User: A loop tryptophan marks the binding site on this target, a flavin reductase family protein from Victivallales. How does my minibinder meet it?

Target: MEQDVKTEWMEISPEEFRCDAFQVWGDNWLALAAGDFEEKRFNAMTVGWGFFGTMWAAPAVMVVVRPQRYTLEFLDEYSSFTLSAFAPEHREKLAFIGKHSGRGMPDKLAQAGLTPCAAKQVAAPAFREAELVLECRKTYRGQFTGKEFLEKSLVSRMYPERDFHVFLLGEVVRIAGVSKYVKP

Starting binder: SEEEKAKERAEKRLKAAEAMVKAAEEMLEGKGNWADKEFDVMFPAYDFPDLKRAFRKFIREAVGLPDAKGVVEKALEKFKKLREEAEEEVKKN

Predicted structure:
Amino acid sequence: MEQDVKTEWMEISPEEFRCDAFQVWGDNWLALAAGDFEEKRFNAMTVGWGFFGTMWAAPAVMVVVRPQRYTLEFLDEYSSFTLSAFAPEHREKLAFIGKHSGRGMPDKLAQAGLTPCAAKQVAAPAFREAELVLECRKTYRGQFTGKEFLEKSLVSRMYPERDFHVFLLGEVVRIAGVSKYVKP
Amino acid sequence: SEEEKAKERAEKRLKAAEAMVKAAEEMLEGKGNWADKEFDVMFPAYDFPDLKRAFRKFIREAVGLPDAKGVVEKALEKFKKLREEAEEEVKKN
Repeated sequence: MEQDVKTEWMEISPEEFRCDAFQVWGDNWLALAAGDFEEKRFNAMTVGWGFFGTMWAAPAVMVVVRPQRYTLEFLDEYSSFTLSAFAPEHREKLAFIGKHSGRGMPDKLAQAGLTPCAAKQVAAPAFREAELVLECRKTYRGQFTGKEFLEKSLVSRMYPERDFHVFLLGEVVRIAGVSKYVKP
Repeated sequence: SEEEKAKERAEKRLKAAEAMVKAAEEMLEGKGNWADKEFDVMFPAYDFPDLKRAFRKFIREAVGLPDAKGVVEKALEKFKKLREEAEEEVKKN
């Protein structure tokens, strides 16, 4: 039972953090959660586009969210968010929350089989099933605009309704996970 | 068993190829946005790097063209061939 042996769950410093960024984002996807676990007011969505990096001399992430997504209301109302990665056995859960809105399905996370829990450094929830969590404090909010796209066909193909992504930068204040996310 | 794993893998590959065909057909019909189509393909294609690579290459090649119809049609024919190959693999298991 592989999940029962992940006693290698550990705190990870930004300097020791390791991942295959294109695989983690684009192939495996992440859950983006926002809100406040103790208030029981939170939501999550699946994301496959984003960045890990350094901004303003601190470890950072950037996530993108279309303006009509229910989770954006929580991202705008609260000061933190989390990003969680999952082992392959939980992929259908990510597909489920990526296809359903918590606005029309308030129990979306339970129906997906995801178990919210308190994060350690931020109010936004984490998930018991995750193998990696990044806890983030928001630092900047922006939105892509059509005139700034240098490749104009992106607008017509990715934004036919002109619902350009909101992007959020967050400072990473905690990383925890299994040993595959730690430098050897 | 090894036989059960081979059958499951063949069926998953078929589902991925079917998703690729459906996405390309919908793109030709002007339905939805291409980000949603990528989502619909990348998930079932999770275990098949060759399929993920093929679909992403198609998206990147086509998204920048003023008129992508010919490129989408060519990709659709390639994806239909992948679907036929996956159907044959399912029948062998």

Reply: The binder's second helix surrounds target Trp29 with Phe39, Met42 and Phe43, while its third helix reaches target Asp27 and Arg157. All structures and outcomes here are predictions, and experiments might disagree. Each variant is compared with the best design so far, the reference.

User: Is Gly32Met+Tyr46Leu an upgrade for the binder?

Reply: No, a large predicted downgrade, with no reliable bound arrangement. Tyr46 hydrogen-bonds to target Asn28 and rests against Pro88 and Arg91, whereas loop residue Gly32 only grazes target Pro160. Losing the tyrosine is a plausible cause, though neither change is isolated.

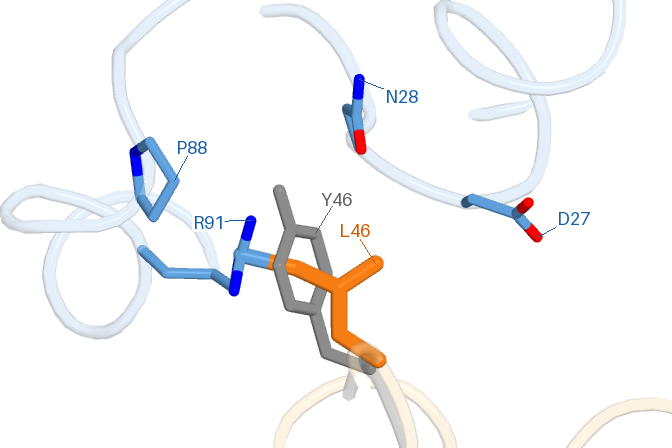
Tyr46Leu, with the old side chain gray, the new one orange, and target Asp27, Asn28, Pro88 and Arg91 blue. In every panel, a dashed line is a polar contact in that particular model; the text follows the consensus of the predictions, so the two can differ.

User: How would binding shift with Phe43Ala?

Reply: It is predicted to weaken sharply. Phe43 lies against target Trp29 and Ala95, and the alanine variant has no convincing fit. In this background, the interface seems to depend on that packing.

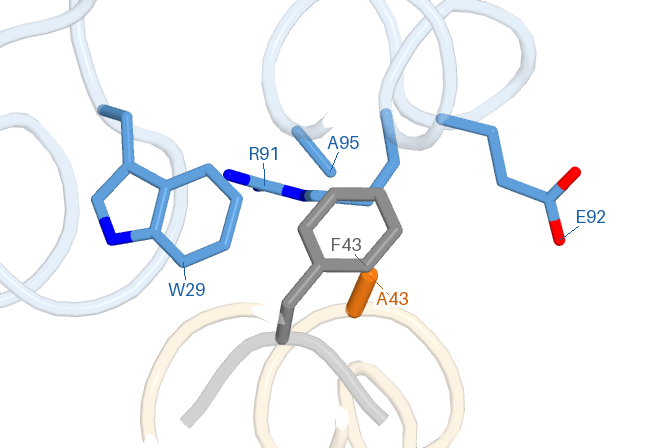
Phe43Ala beside target Trp29, Arg91, Glu92 and Ala95.

User: Which binds more tightly, Tyr46Glu or the reference?

Reply: The reference, by a wide computed margin. The variant's placement is uncertain, perhaps because a charged glutamate cannot replace the ring against target Pro88 and Arg91.

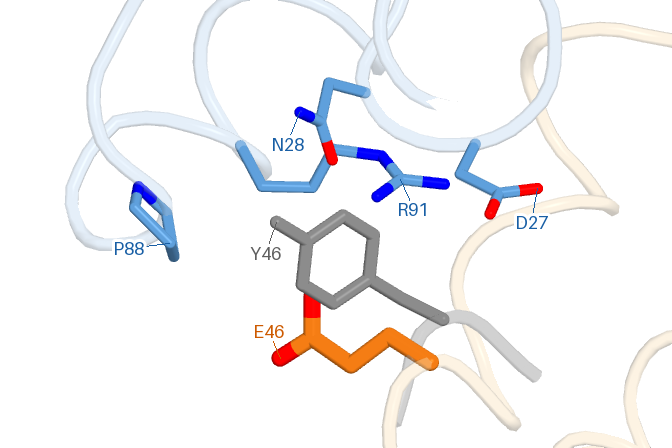
Tyr46Glu beside target Asp27, Asn28, Pro88 and Arg91.

User: How's binding affected by Gly64Lys?

Reply: Positively, in the prediction, so this becomes the reference. At the third helix's end, glycine's backbone hydrogen bonds to target Glu151 and Ser153 give way to lysine packing against Glu151. Binder Pro66 gains a backbone bond to target Arg157, while binder Lys52 loses packing with target Asp27. A long side chain may seat this end better.

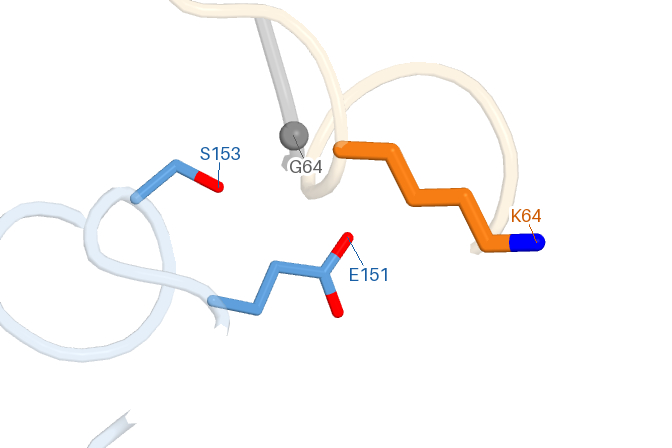
Gly64Lys beside target Glu151 and Ser153.

User: Asn33His: keep or toss?

Reply: Toss; predicted binding worsens greatly. Loop residue Asn33 hydrogen-bonds to target Arg66 and nestles against Met158 and Pro160. With histidine, no dependable complex emerges; its ring may be too bulky here.

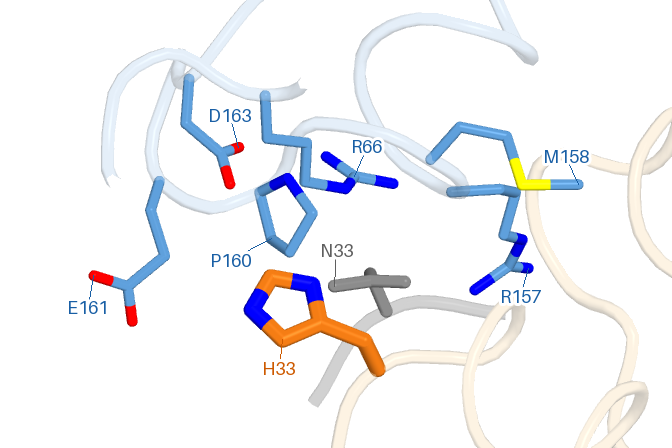
Asn33His beside target Arg66, Met158, Pro160 and Asp163.

User: Is Asn33Ser+Phe39Leu+Arg56Tyr an upgrade?

Reply: No, a steep modelled downgrade. In the reference, Asn33 bonds to target Arg66, Phe39 touches target Trp29, and third-helix Arg56 forms a salt bridge with target Asp27. The variant cannot be placed reliably, and the three effects cannot be separated.

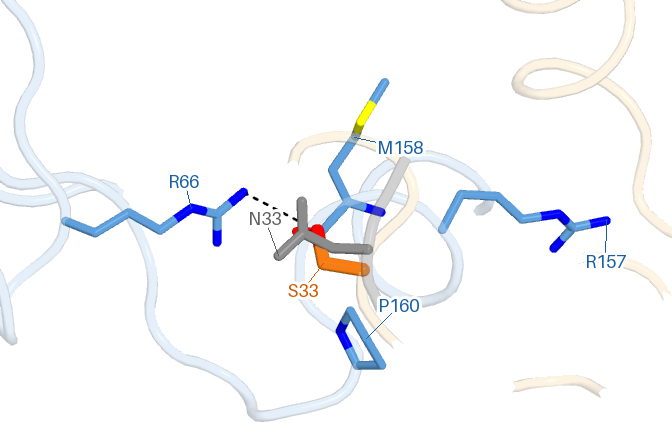
Asn33Ser beside target Arg66, Arg157, Met158 and Pro160.

User: How would binding shift with Asn33Asp+Tyr46Asp+Asp67Trp?

Reply: It is expected to weaken greatly, with no clear bound structure. Acids replace Asn33, the partner of target Arg66, and Tyr46, which covers target Pro88. Those changes may matter more than replacing loop residue Asp67, which only brushes target Arg157.

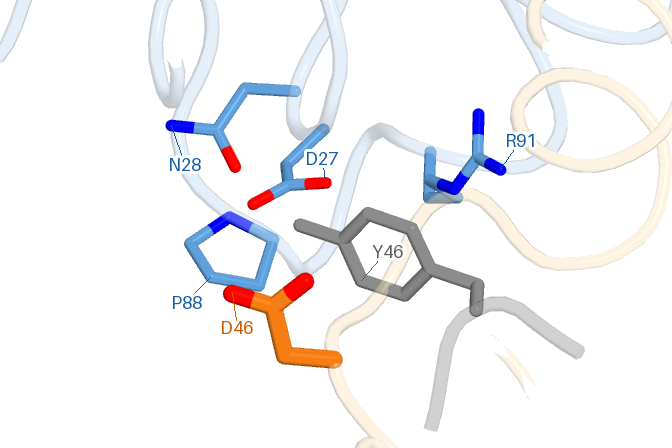
Tyr46Asp, overlaid on the earlier design's pose, beside target Asp27, Asn28, Pro88 and Arg91.

User: Which binds more tightly, Lys52Ile+Arg56Lys+Leu65Glu or the reference?

Reply: The reference is predicted to. Ile52 loses a faint contact with target Asp27. Lys56 retains arginine's salt bridge to Asp27 and hydrogen bond to target Gly26, but not its packing there. Loop position 65 keeps its backbone bond to target Arg157. Binder Phe39 also moves from target Trp29 to Trp49, so disturbed packing may be the cost.

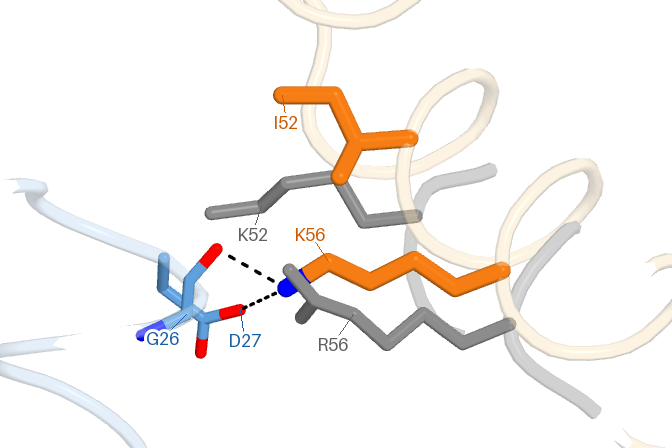
Arg56Lys+Lys52Ile beside target Gly26 and Asp27.

User: How's binding affected by Lys64Gln?

Reply: It isn't, really, as modelled, so Lys64 stays. Glutamine still meets target Glu151, adds contact with Leu154 and bonds through its backbone to Ser153, while binder Pro66 loses its bond to target Arg157. Positive charge appears unnecessary here.

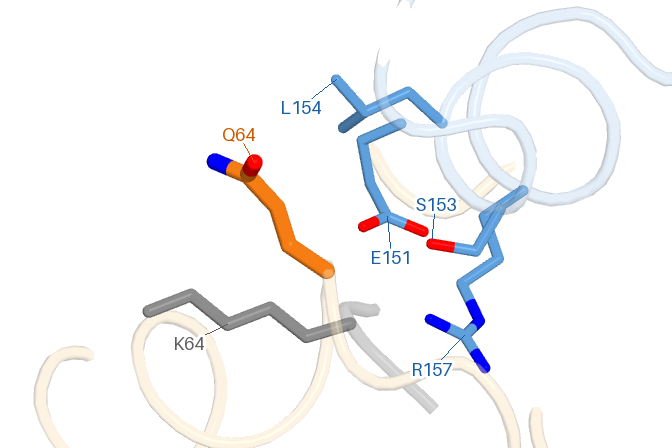
Lys64Gln beside target Glu151, Ser153, Leu154 and Arg157.

User: Trp34Tyr+Phe43Gln+Val63Ile: keep or toss?

Reply: Either; predicted binding is about the same, and the reference stands. Early in the second helix, Tyr34 keeps tryptophan's contacts and adds a hydrogen bond to target Arg157. Gln43 still touches target Trp29 and Ala95, trading Glu92 contact for a bond to Arg91. Third-helix Ile63 reaches target Met158 but loses valine's backbone bond to Arg157. Gains and losses may cancel.

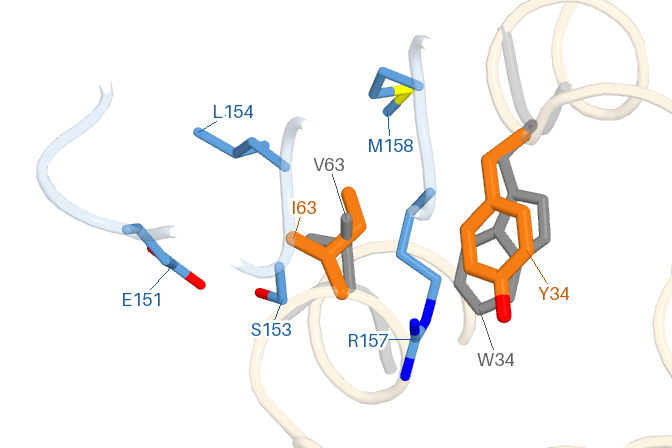
Val63Ile+Trp34Tyr beside target Ser153, Leu154, Arg157 and Met158.

User: Is Tyr46Glu+Leu65Arg+Asp67Glu an upgrade?

Reply: No, a major predicted downgrade, without a trustworthy fit. Leu65 bonds to target Arg157 through its backbone, and Asp67 hardly reaches it. Tyr46Glu removes the ring from target Pro88 and Arg91 and is already damaging alone, so it could explain the result.

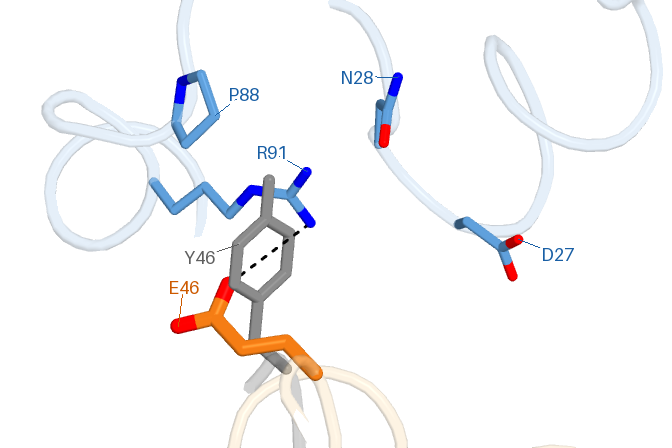
Tyr46Glu near target Asp27, Asn28, Pro88 and Arg91.

User: How would binding shift with Asn33Asp+Phe39Met?

Reply: It is predicted to weaken. Asp33 turns the hydrogen bond with target Arg66 into a salt bridge, but sits near target Asp163, which may repel it. Met39 still touches target Trp29, though without a ring. Binder Ala62 and Val63 also lose backbone bonds to target Arg157. Either change could be responsible.

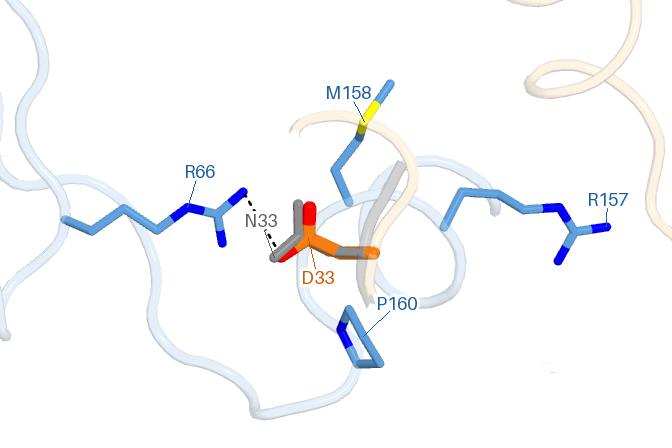
Asn33Asp beside target Arg66, Arg157, Met158 and Pro160.

User: Which binds more tightly, Phe43Trp+Asp47Trp or the reference?

Reply: The variant, by prediction, and both changes carry forward. Trp43 keeps phenylalanine's contacts with target Trp29, Glu92 and Ala95 and extends to Lys99. One helical turn along, Trp47 rests on target Pro88, where aspartate has no lasting contact. The larger rings probably bury more surface, though neither earns the credit alone.

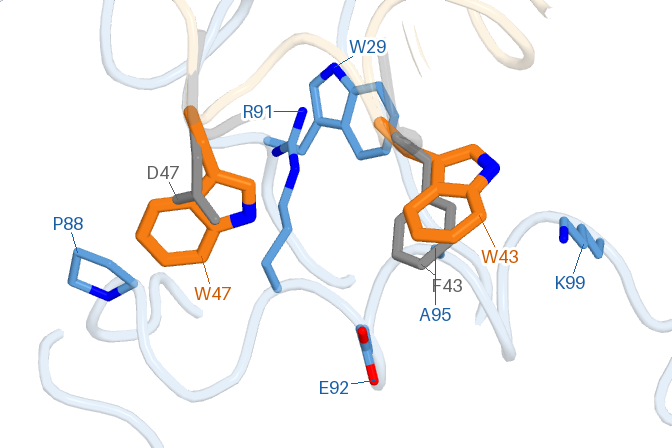
Phe43Trp+Asp47Trp beside target Trp29, Pro88, Arg91, Glu92, Ala95 and Lys99.

User: How's binding affected by Tyr46Thr?

Reply: Negatively, as computed. Tyrosine spans target Asp27, Asn28, Pro88 and Arg91, while threonine reaches only Arg91. Binder Met42 also loses its backbone bond to Arg91, and binder Lys52 its salt bridge to Asp27. Threonine looks too small for this patch.

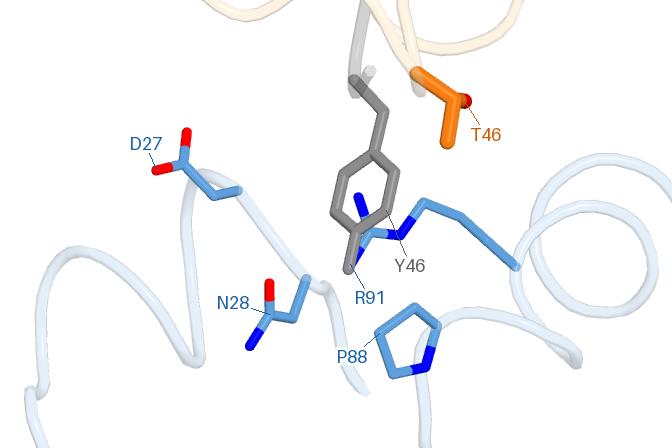
Tyr46Thr beside target Asp27, Asn28, Pro88 and Arg91.

User: Phe39Met: keep or toss?

Reply: Toss; modelled binding falls steeply. Phe39 touches target Trp29, Ala95, Gly98 and Lys99, but methionine retains only Trp29 and Gly98. A flat, rigid ring seems to fill this space better than a flexible chain.

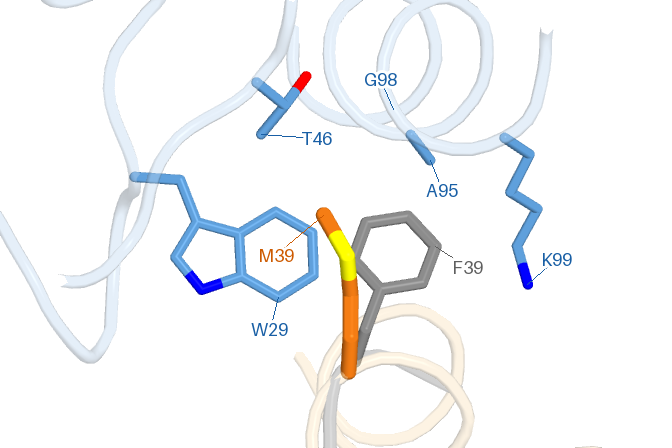
Phe39Met beside target Trp29, Thr46, Ala95, Gly98 and Lys99.

User: Is Trp43Ala+Ile59Phe+Val63Ile an upgrade?

Reply: Yes, a predicted upgrade, and all three carry forward. Of tryptophan's contacts, Ala43 keeps only target Trp29. In the third helix, Phe59 meets target Met158, where isoleucine has no stable contact, and Ile63 keeps valine's packing while adding a backbone bond to target Ser153. Binder Asp40 gains a salt bridge to target Lys99, though binder Trp34 leaves Met158 and binder Glu38 loses its bond to target Trp49. The new contacts, perhaps with binder Trp47, may offset an alanine that is costly in the starting design.

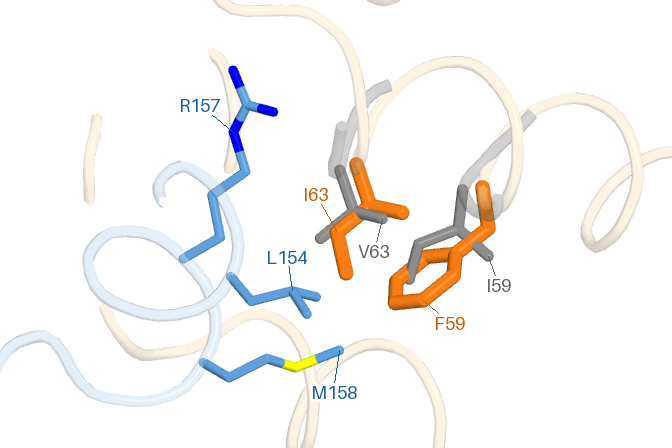
Val63Ile+Ile59Phe beside target Leu154, Arg157 and Met158.

User: Which design is best overall?

Reply: The one carrying Phe43Ala+Asp47Trp+Ile59Phe+Val63Ile+Gly64Lys. It is predicted to bind far better than the start, with a confidently modelled interface.

Its sequence: SEEEKAKERAEKRLKAAEAMVKAAEEMLEGKGNWADKEFDVMAPAYWFPDLKRAFRKFFREAIKLPDAKGVVEKALEKFKKLREEAEEEVKKN

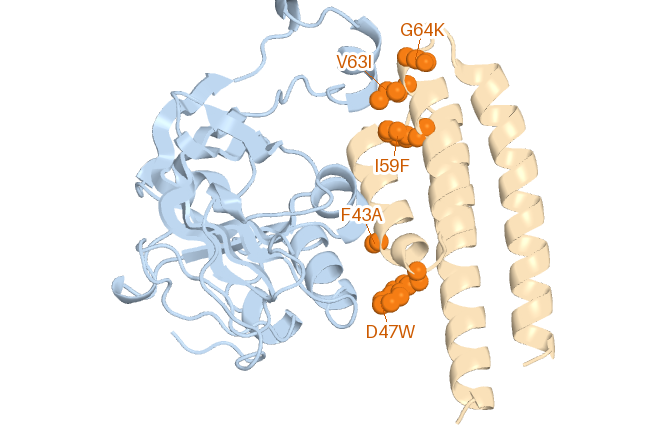
The final complex, with the target pale blue, the binder pale orange, and side chains that differ from the start as orange spheres.

User: What does this target want from a binder?

Reply: The predictions favor two aromatic anchors: Phe39 against target Trp29, and Tyr46 across target Pro88 and Arg91. They also favor small, neutral Asn33 beside target Met158 and Pro160, and a long polar side chain, lysine or glutamine, at binder position 64.

With support only from combined changes, they favor Trp47 on target Pro88, hydrophobic Phe59 and Ile63 around target Met158, and keeping Arg56 paired with target Asp27. Binder position 34 appears to accept tryptophan or tyrosine, both preserving a backbone bond to target Arg157, while position 43 depends on its surroundings.

They disfavor replacing the binder's rings at 39 or 46 with non-aromatic side chains, putting histidine or possibly an acid at 33, and shrinking 43 to alanine without added contacts elsewhere.